The target is a lytic transglycosylase domain-containing protein from the Terrabacteria group, and the sequence shown may be just one of its domains. Its binding site combines a helical face with the strands and loops near the end of the chain. The binder is a 70-residue miniprotein with three helices.

Target sequence: MIVPPTSDVLLGYYRESQQSSGVQWQYLAAINLIETNMGRIQGLSSAGAQGPMQFMPATWASYGRGDVNNPRDAILAAGRYLHAHGGPQNMTRAIYAYNPSWLYVRAVQLYAKQMFDDPHAFLGYYNWQVYVQTTKGEVLLPEGFTG

Starting binder: QKYYGFSDEHLEKSFEYAEKAVEELLKHGLISEDNAETNLAQLLHFFLRYFAGSDTDIDEVIEEIVKYLQ

A model of the two together, with the target as the first chain:
Amino acid sequence: MIVPPTSDVLLGYYRESQQSSGVQWQYLAAINLIETNMGRIQGLSSAGAQGPMQFMPATWASYGRGDVNNPRDAILAAGRYLHAHGGPQNMTRAIYAYNPSWLYVRAVQLYAKQMFDDPHAFLGYYNWQVYVQTTKGEVLLPEGFTG
Amino acid sequence: QKYYGFSDEHLEKSFEYAEKAVEELLKHGLISEDNAETNLAQLLHFFLRYFAGSDTDIDEVIEEIVKYLQ
């Protein structure tokens, strides 16, 4: 894995993409999380997807500007892509276009909802922290829990 | 296709495990239906991170989570 941009820098990129595309930053952050853990995971997918937002070359040719491996360029391209495919008005359709799997759609919407509902959720996901909301309060699961 | 940071199988297993964990936590009274969705998101996040490339016994992991939260 590699070191991603800082959380503030990433949030700035998501918000910039929201401003230009209308797609809410929570969806962009959710996609970035699922695709590459906010850019930490590198390399081509088995199908040839590239960069922190996992663009296929043909899709990048249509929506990309700059470098597919650059987080800002990739996040802006993702906003353009989602907008072209029904975002923000129909995010279910837009996310399915991004990855045609209903489990993927469910995961993205689930994470995005958490970030809509709690302004601090993004930082927890960025830091890879897991908080269980128990009947007696919030409990942080430790890193290396089963180890 | 633009989704392969994780395999489809990994995502499918992570959801399966997260749903099973939520079910067990509900059964033990450790979480409530009101926050089951929030906890599903958190447990999906846990399993996506934790089990990339692992053949760990999931029932044992869920049992340890239950014990930790009790």

All structures and binding outcomes here are computational predictions and have not been measured. Each step mutates the binder's running best, initially the starting design, and is compared with it.

## Step 1: K2R, Y4F

Q: In the binder's opening loop, K2 grazes target E35 and Y4 rests on target S45. What do K2R and Y4F do?

A: The calculation is indifferent, so the starting design stays. R2 finds no steady partner and F4 lies against target I41. These conservative swaps seem to matter little.

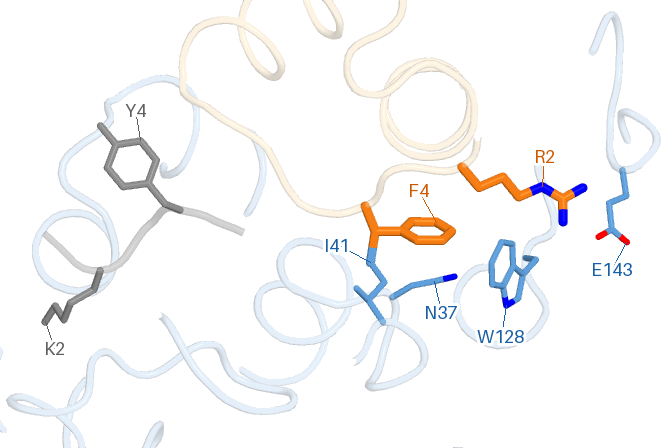
Y4F and K2R near target N37, I41, W128 and E143, with the old binder laid onto the new pose, old side chains gray, new ones orange and target residues blue. Dashes in these pictures mark polar contacts in a single prediction; the text follows the consensus of the predictions, so the two can differ.

## Step 2: N35P, L40F, L48A

Q: Binder loop residue N35 hydrogen-bonds to the backbone of target Q133, while helix 2's L40 and L48 touch target L110 and Y111, respectively. How do N35P, L40F and L48A fare?

A: They are strongly disfavored and dropped. No reliable pose emerges, so the cause is uncertain. Proline cannot donate asparagine's hydrogen bond, but either leucine change could also be responsible.

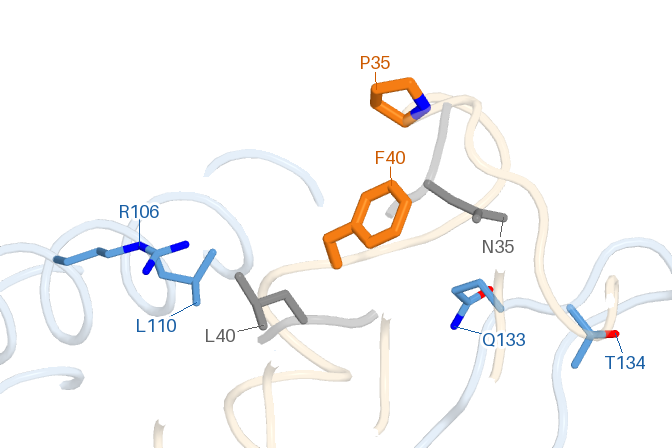
L40F and N35P near target R106, L110, Q133 and T134, with the variant laid onto the earlier pose.

## Step 3: F6I, F15Y, F46W

Q: F6 in the opening loop touches target I34, F15 in helix 1 meets target L103, R106 and A107, and F46 in helix 2 covers target V130, L141 and F145. What follows from F6I, F15Y and F46W?

A: The calculation shows no preference, and none is kept. The packing persists, and Y15 and W46 add hydrogen bonds to the target backbone. Such bonds may merely replace ones made with water.

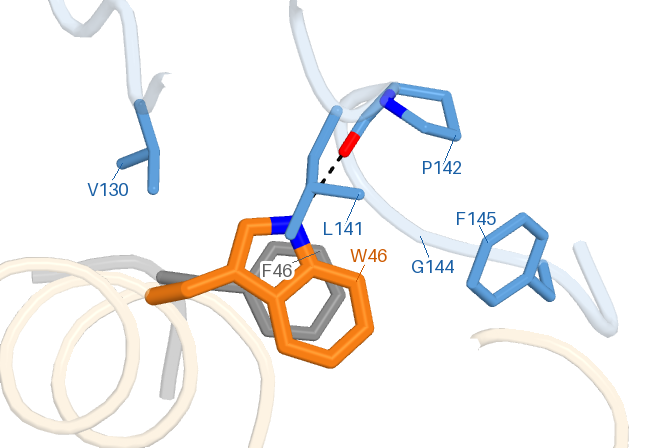
F46W beside target V130, L141, P142, G144 and F145.

## Step 4: E19D, R49K

Q: E19 in helix 1 forms a salt bridge with target R106, and R49 in helix 2 leans on target W128. Do E19D and R49K matter?

A: The result is about even, leaving the running best in place. Both contacts survive, probably because each replacement keeps its charge.

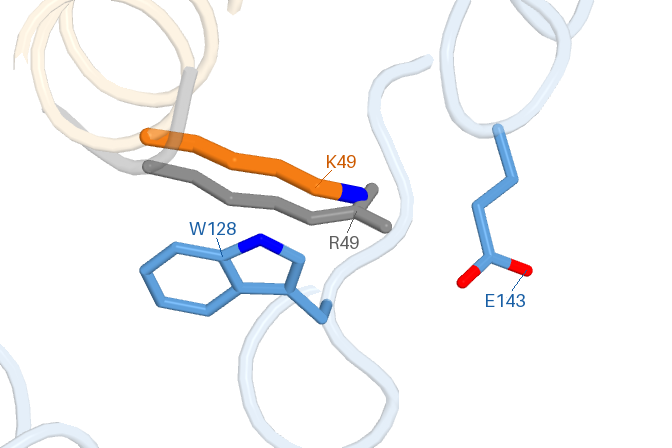
R49K with target W128 and E143.

## Step 5: L11F, R49W

Q: L11 in helix 1 contacts target L103 and Y104, and R49 lies against target W128. What happens with L11F and R49W?

A: The calculation favors the pair, which becomes the running best. F11 additionally reaches target I34 and A107. W49 settles against target L33, I34, N37 and I41 and hydrogen-bonds to target Y111. Both rings plausibly bury more nonpolar surface, though their contributions cannot be separated.

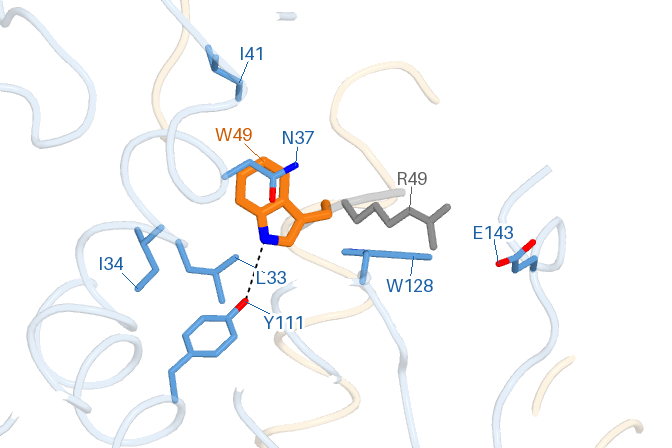
R49W among target L33, I34, N37, I41, Y111, W128 and E143.

## Step 6: G29I, Y68F

Q: The backbone of binder loop residue G29 hydrogen-bonds to target T135, and Y68 in helix 3 sits on target V139, L141, P142 and F145. How are G29I and Y68F received?

A: They are heavily disfavored, yield no trustworthy pose and are discarded. Glycine may allow a backbone turn that isoleucine resists, although the missing tyrosine hydroxyl could also count.

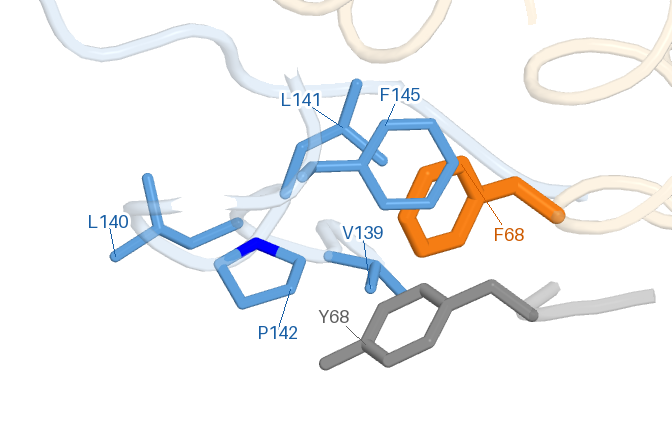
Y68F near target V139, L140, L141, P142 and F145, with the variant laid onto the earlier pose.

## Step 7: E19D, L30F, L69I

Q: E19 pairs with target R106, loop residue L30 bonds backbone to backbone with target T135, and L69 in helix 3 touches target V132 and V139. What of E19D, L30F and L69I?

A: This set is disfavored and left behind. The salt bridge and backbone bond remain, while I69 trades target V139 for T134 and L141. Since E19D seemed harmless in step 4, suspicion falls on the other two, but the contacts show no clear defect.

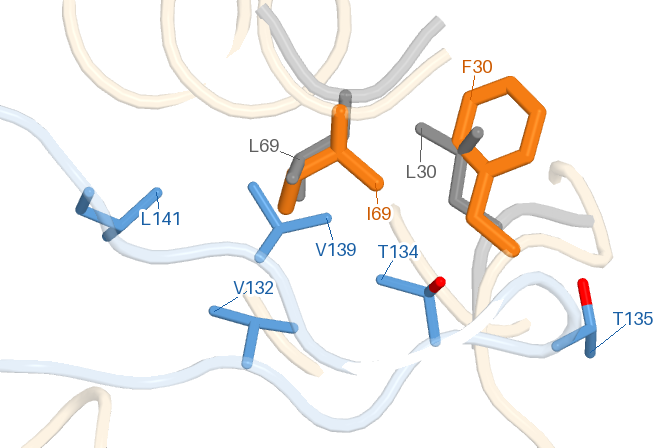
L69I and L30F with target V132, T134, T135, V139 and L141.

## Step 8: D8Y, W49R

Q: D8 in helix 1 hydrogen-bonds to target S101, and W49 occupies the patch around target I34. Where do D8Y and W49R lead?

A: The calculation disfavors them by a wide margin, and neither stays. Y8 touches target S101 without the bond. R49 bonds to the backbone of target L33 but loses target I34, I41 and Y111. That fits a preference for tryptophan here, though D8Y may share the blame.

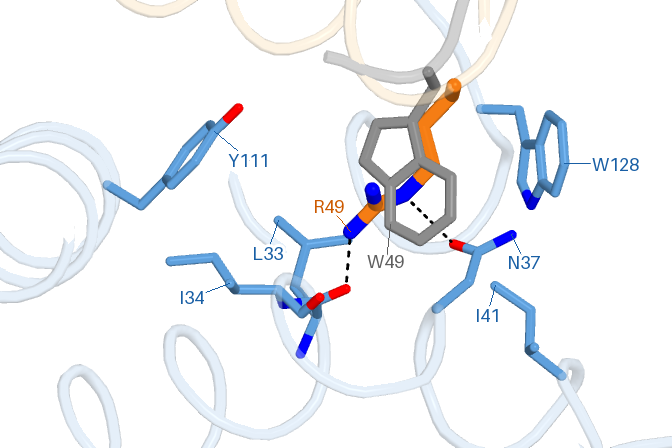
W49R among target L33, I34, N37, I41, Y111 and W128.

## Step 9: Y4F, N35D

Q: Y4 now lies along target I41 through L44 and hydrogen-bonds to target Q54, while N35 bonds to the backbone of target Q133. What do Y4F and N35D change?

A: They are neither favored nor disfavored, and the running best stands. F4 keeps only target I41, and D35 touches target Q133 without bonding. Both hydrogen bonds appear dispensable, which weakens the lost-bond explanation for step 2.

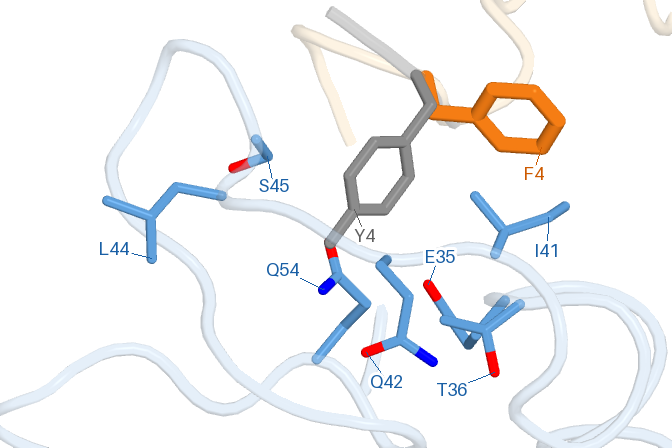
Y4F near target E35, T36, I41, Q42, L44, S45 and Q54.

## Step 10: T38W, L48M

Q: In helix 2, T38 meets target Q114 and L48 meets target Y111. How does the calculation treat T38W and L48M?

A: It disfavors them, so both are dropped. W38 spreads onto target D118 and Q133, M48 only brushes target Y111, and binder H45 and W49 lose their hydrogen bonds to that tyrosine. Those losses, or a large ring on polar ground, may explain the decline.

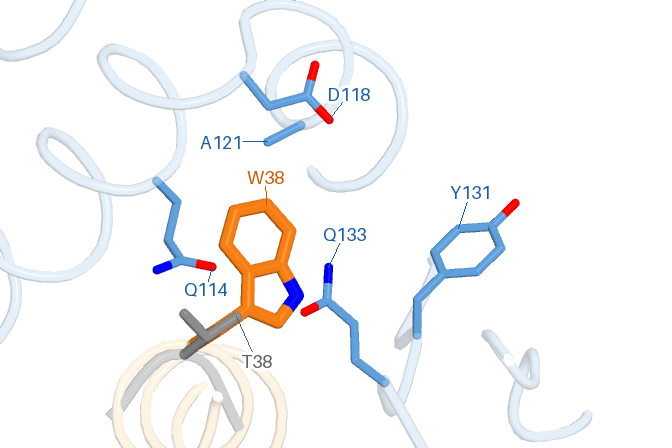
T38W beside target Q114, D118, A121, Y131 and Q133.

## Step 11: G29F, E37D, Y50N

Q: G29 bonds to target T135. In helix 2, E37 rests on target L110 and K113, and Y50 skims target T146. What comes of G29F, E37D and Y50N?

A: The trio is sharply disfavored and set aside, with no dependable pose. As in step 6, replacing G29 accompanies a lost pose, suggesting that the loop needs glycine, although neither step isolates it.

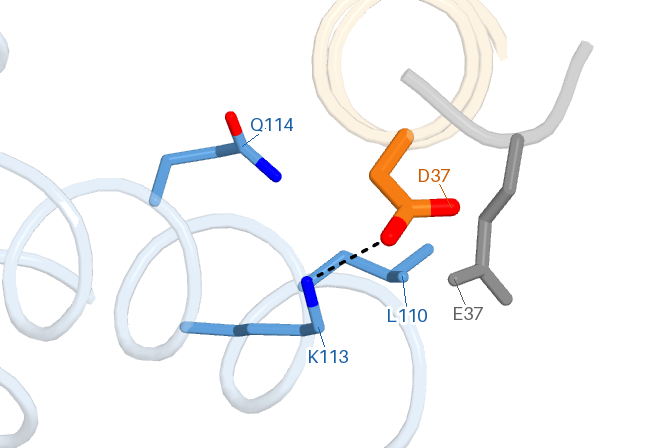
E37D with target L110, K113 and Q114.

## Step 12: Y4A, F6Y

Q: Y4 contacts target I41 through L44 and Q54, while F6 now hardly reaches target I34. What is the effect of Y4A and F6Y?

A: The variant is disfavored and not retained. A4 has no lasting contact, although Y6 touches target I34 and bonds to its backbone. Because phenylalanine was tolerated at position 4, losing the ring may be the cost.

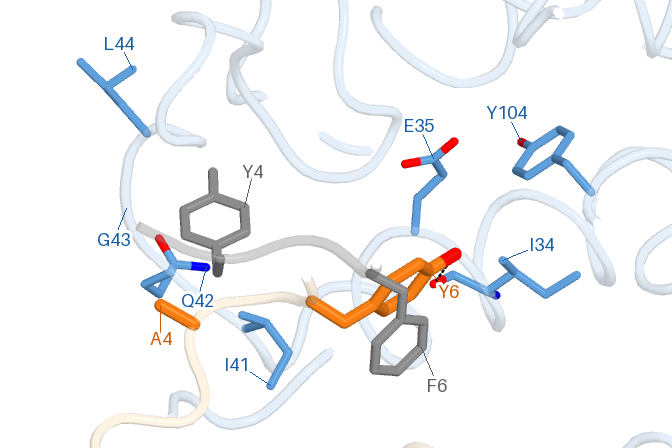
Y4A and F6Y near target I34, E35, I41, Q42, G43, L44 and Y104.

## Step 13: T38R, L44F

Q: T38 lies against target Q114, and L44 in the binder's helix 2 against target A107. How do T38R and L44F compare?

A: Favored by the calculation, they form the new running best. R38 makes salt bridges with target D118 and E138, and F44 covers target A107, L110 and Y111. A positive charge among acids and a ring on nonpolar surface both make chemical sense, and either could drive the gain.

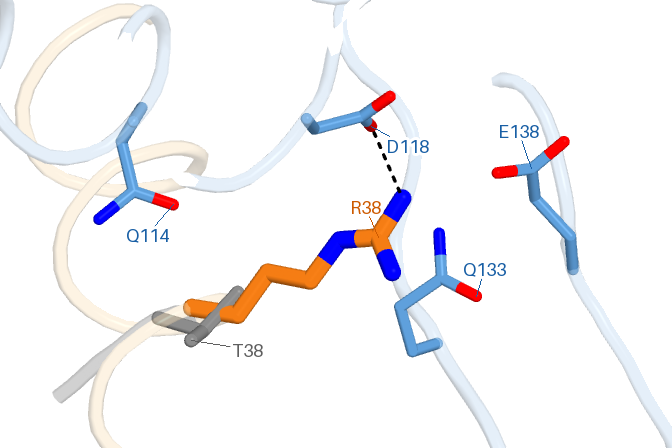
T38R with target Q114, D118, Q133 and E138.

## Step 14: Y3F, F51D

Q: Y3 in the opening loop touches target I41, and F51 in helix 2 grazes target F145. What do Y3F and F51D bring?

A: The calculation sees little difference, and neither is adopted. F3 keeps the same partner, while D51 has no steady one. The phenylalanine at 51 was probably contributing little.

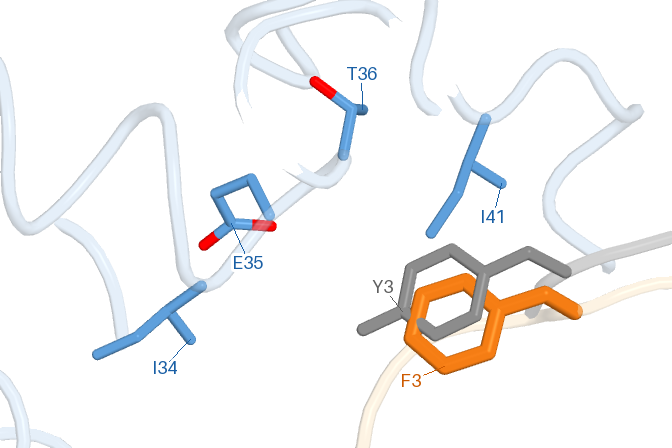
Y3F near target I34, E35, T36 and I41.

## Step 15: A41G, F51Y, E64Q

Q: A41 in helix 2 contacts target L110 and Q114, F51 brushes target F145, and E64 in helix 3 rests on that same ring. What results from A41G, F51Y and E64Q?

A: The calculation favors all three as a set, and they are carried forward. Y51 touches target G144 and bonds to the backbone of target F145, while Q64 bonds to that of target T146. G41 makes only faint contact, but binder R38 and Q42 gain hydrogen bonds to target Q114. Glycine may let the helix sit closer, though no mutation can be credited alone.

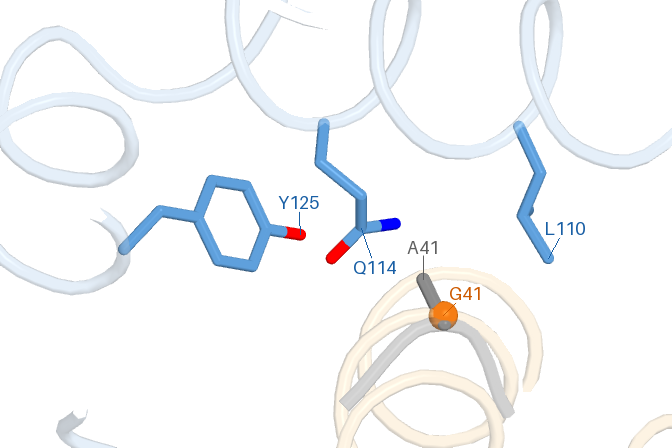
A41G beside target L110, Q114 and Y125.

## Step 16: L30E, F44W

Q: L30 makes its backbone bond with target T135, and F44 covers target A107, L110 and Y111. What about L30E and F44W?

A: These are disfavored, and the running best holds. Both positions keep their partners, and binder H45 loses touch with target L33. The contacts offer little explanation.

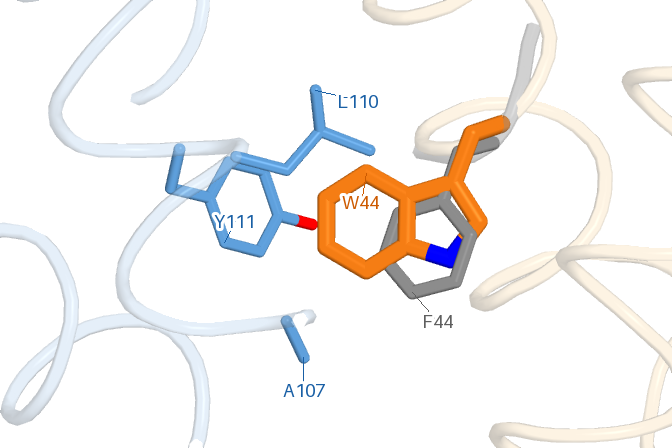
F44W against target A107, L110 and Y111.

## Step 17: F6M, L48F, W49F

Q: F6 touches target I34, L48 skims target Y111, and W49 spans target L33, I34, N37, I41 and W128 while bonding to target Y111. How do F6M, L48F and W49F turn out?

A: The calculation disfavors the combination, which is dropped. M6 adds target E35 and Y104, and F48 reaches target I34, but F49 retains only target L33 and N37. Phenylalanine is smaller than tryptophan and lacks its ring NH, a likely contributor.

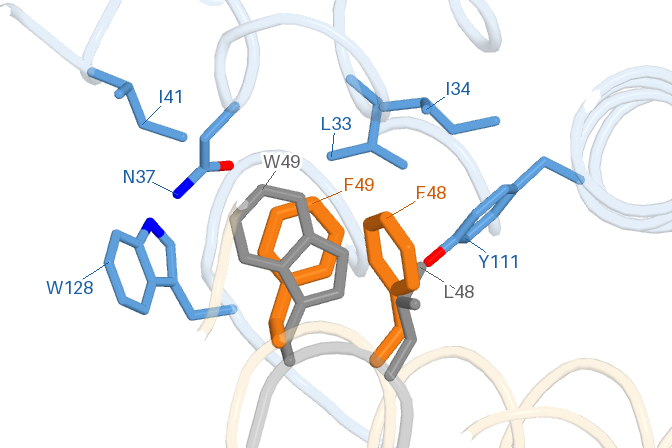
W49F and L48F among target L33, I34, N37, I41, Y111 and W128.

## Step 18: F44H, L69S

Q: F44 sits on target A107, L110 and Y111, and L69 on target V132, T134 and V139. What happens under F44H and L69S?

A: They are strongly disfavored and go no further. H44 gains a hydrogen bond to target Y111 but loses target A107, and S69 scarcely reaches target V132 and T134. Polar side chains probably cover these greasy patches poorly.

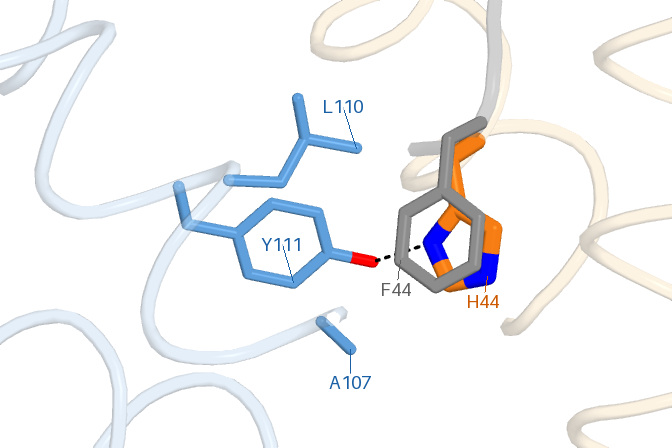
F44H with target A107, L110 and Y111.

## Step 19: Q42E, L48K

Q: Q42 in the binder's helix 2 hydrogen-bonds to target Q114, Y125 and the backbone of Y131, while L48 lightly touches target Y111. How are Q42E and L48K judged?

A: The pair is disfavored by a large margin and is not kept. E42 loses the bond to target Q114, and K48 merely grazes target I34 and Y111. Both introduce charge with no salt bridge to offset the likely cost of shedding water.

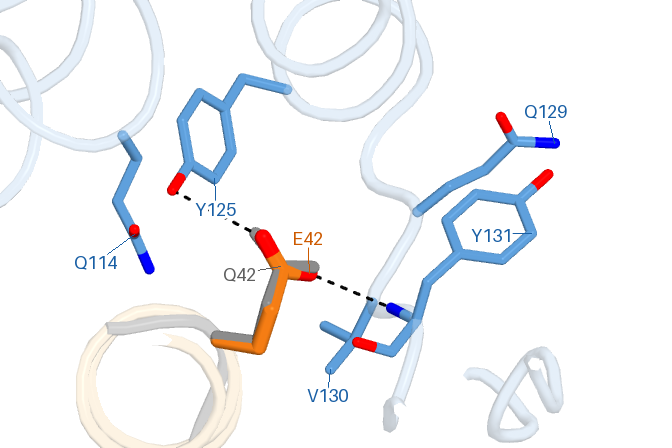
Q42E among target Q114, Y125, Q129, V130 and Y131.

## What this target wants

The best design overall comes from step 15 and carries L11F, T38R, A41G, L44F, R49W, F51Y and E64Q. The calculation strongly favors it over the start and predicts its interface with confidence.

Final binder: QKYYGFSDEHFEKSFEYAEKAVEELLKHGLISEDNAERNLGQLFHFFLWYYAGSDTDIDEVIEQIVKYLQ

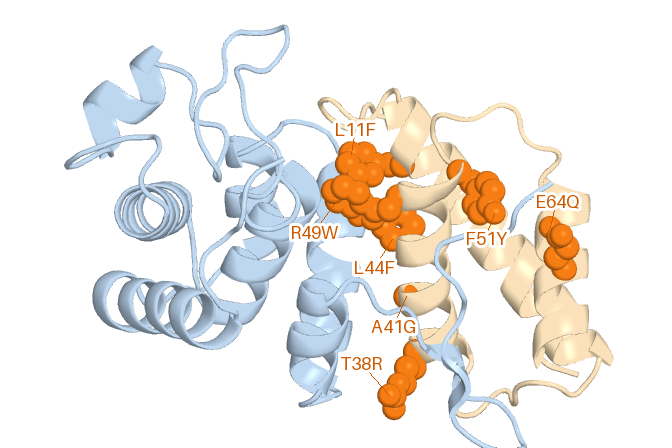
The final complex, with the target pale blue, the binder pale orange and side chains that differ from the start as orange spheres.

Because the mutations came in groups, advice on single positions is inference. The predictions favor aromatic cover for the target's nonpolar helical face: phenylalanine at binder positions 11 and 44, alongside F15, and tryptophan at 49 near target I34 and Y111. Binder F46, I65, Y68 and L69 supply nonpolar packing across the region from target V130 to F145.

Among polar contacts, the predictions favor arginine at 38 facing target D118 and E138, neutral glutamine at 42, and an acid retained at 19 opposite target R106. Glycine at 41, tyrosine at 51 and glutamine at 64 are favored together.

The predictions argue against replacing binder G29 or L30, whose backbones hold target T135, or binder L48, despite its light contact. They also discourage polar residues at 44 and 69, smaller side chains at 49, removing the ring at 4, and unpaired charges within the interface.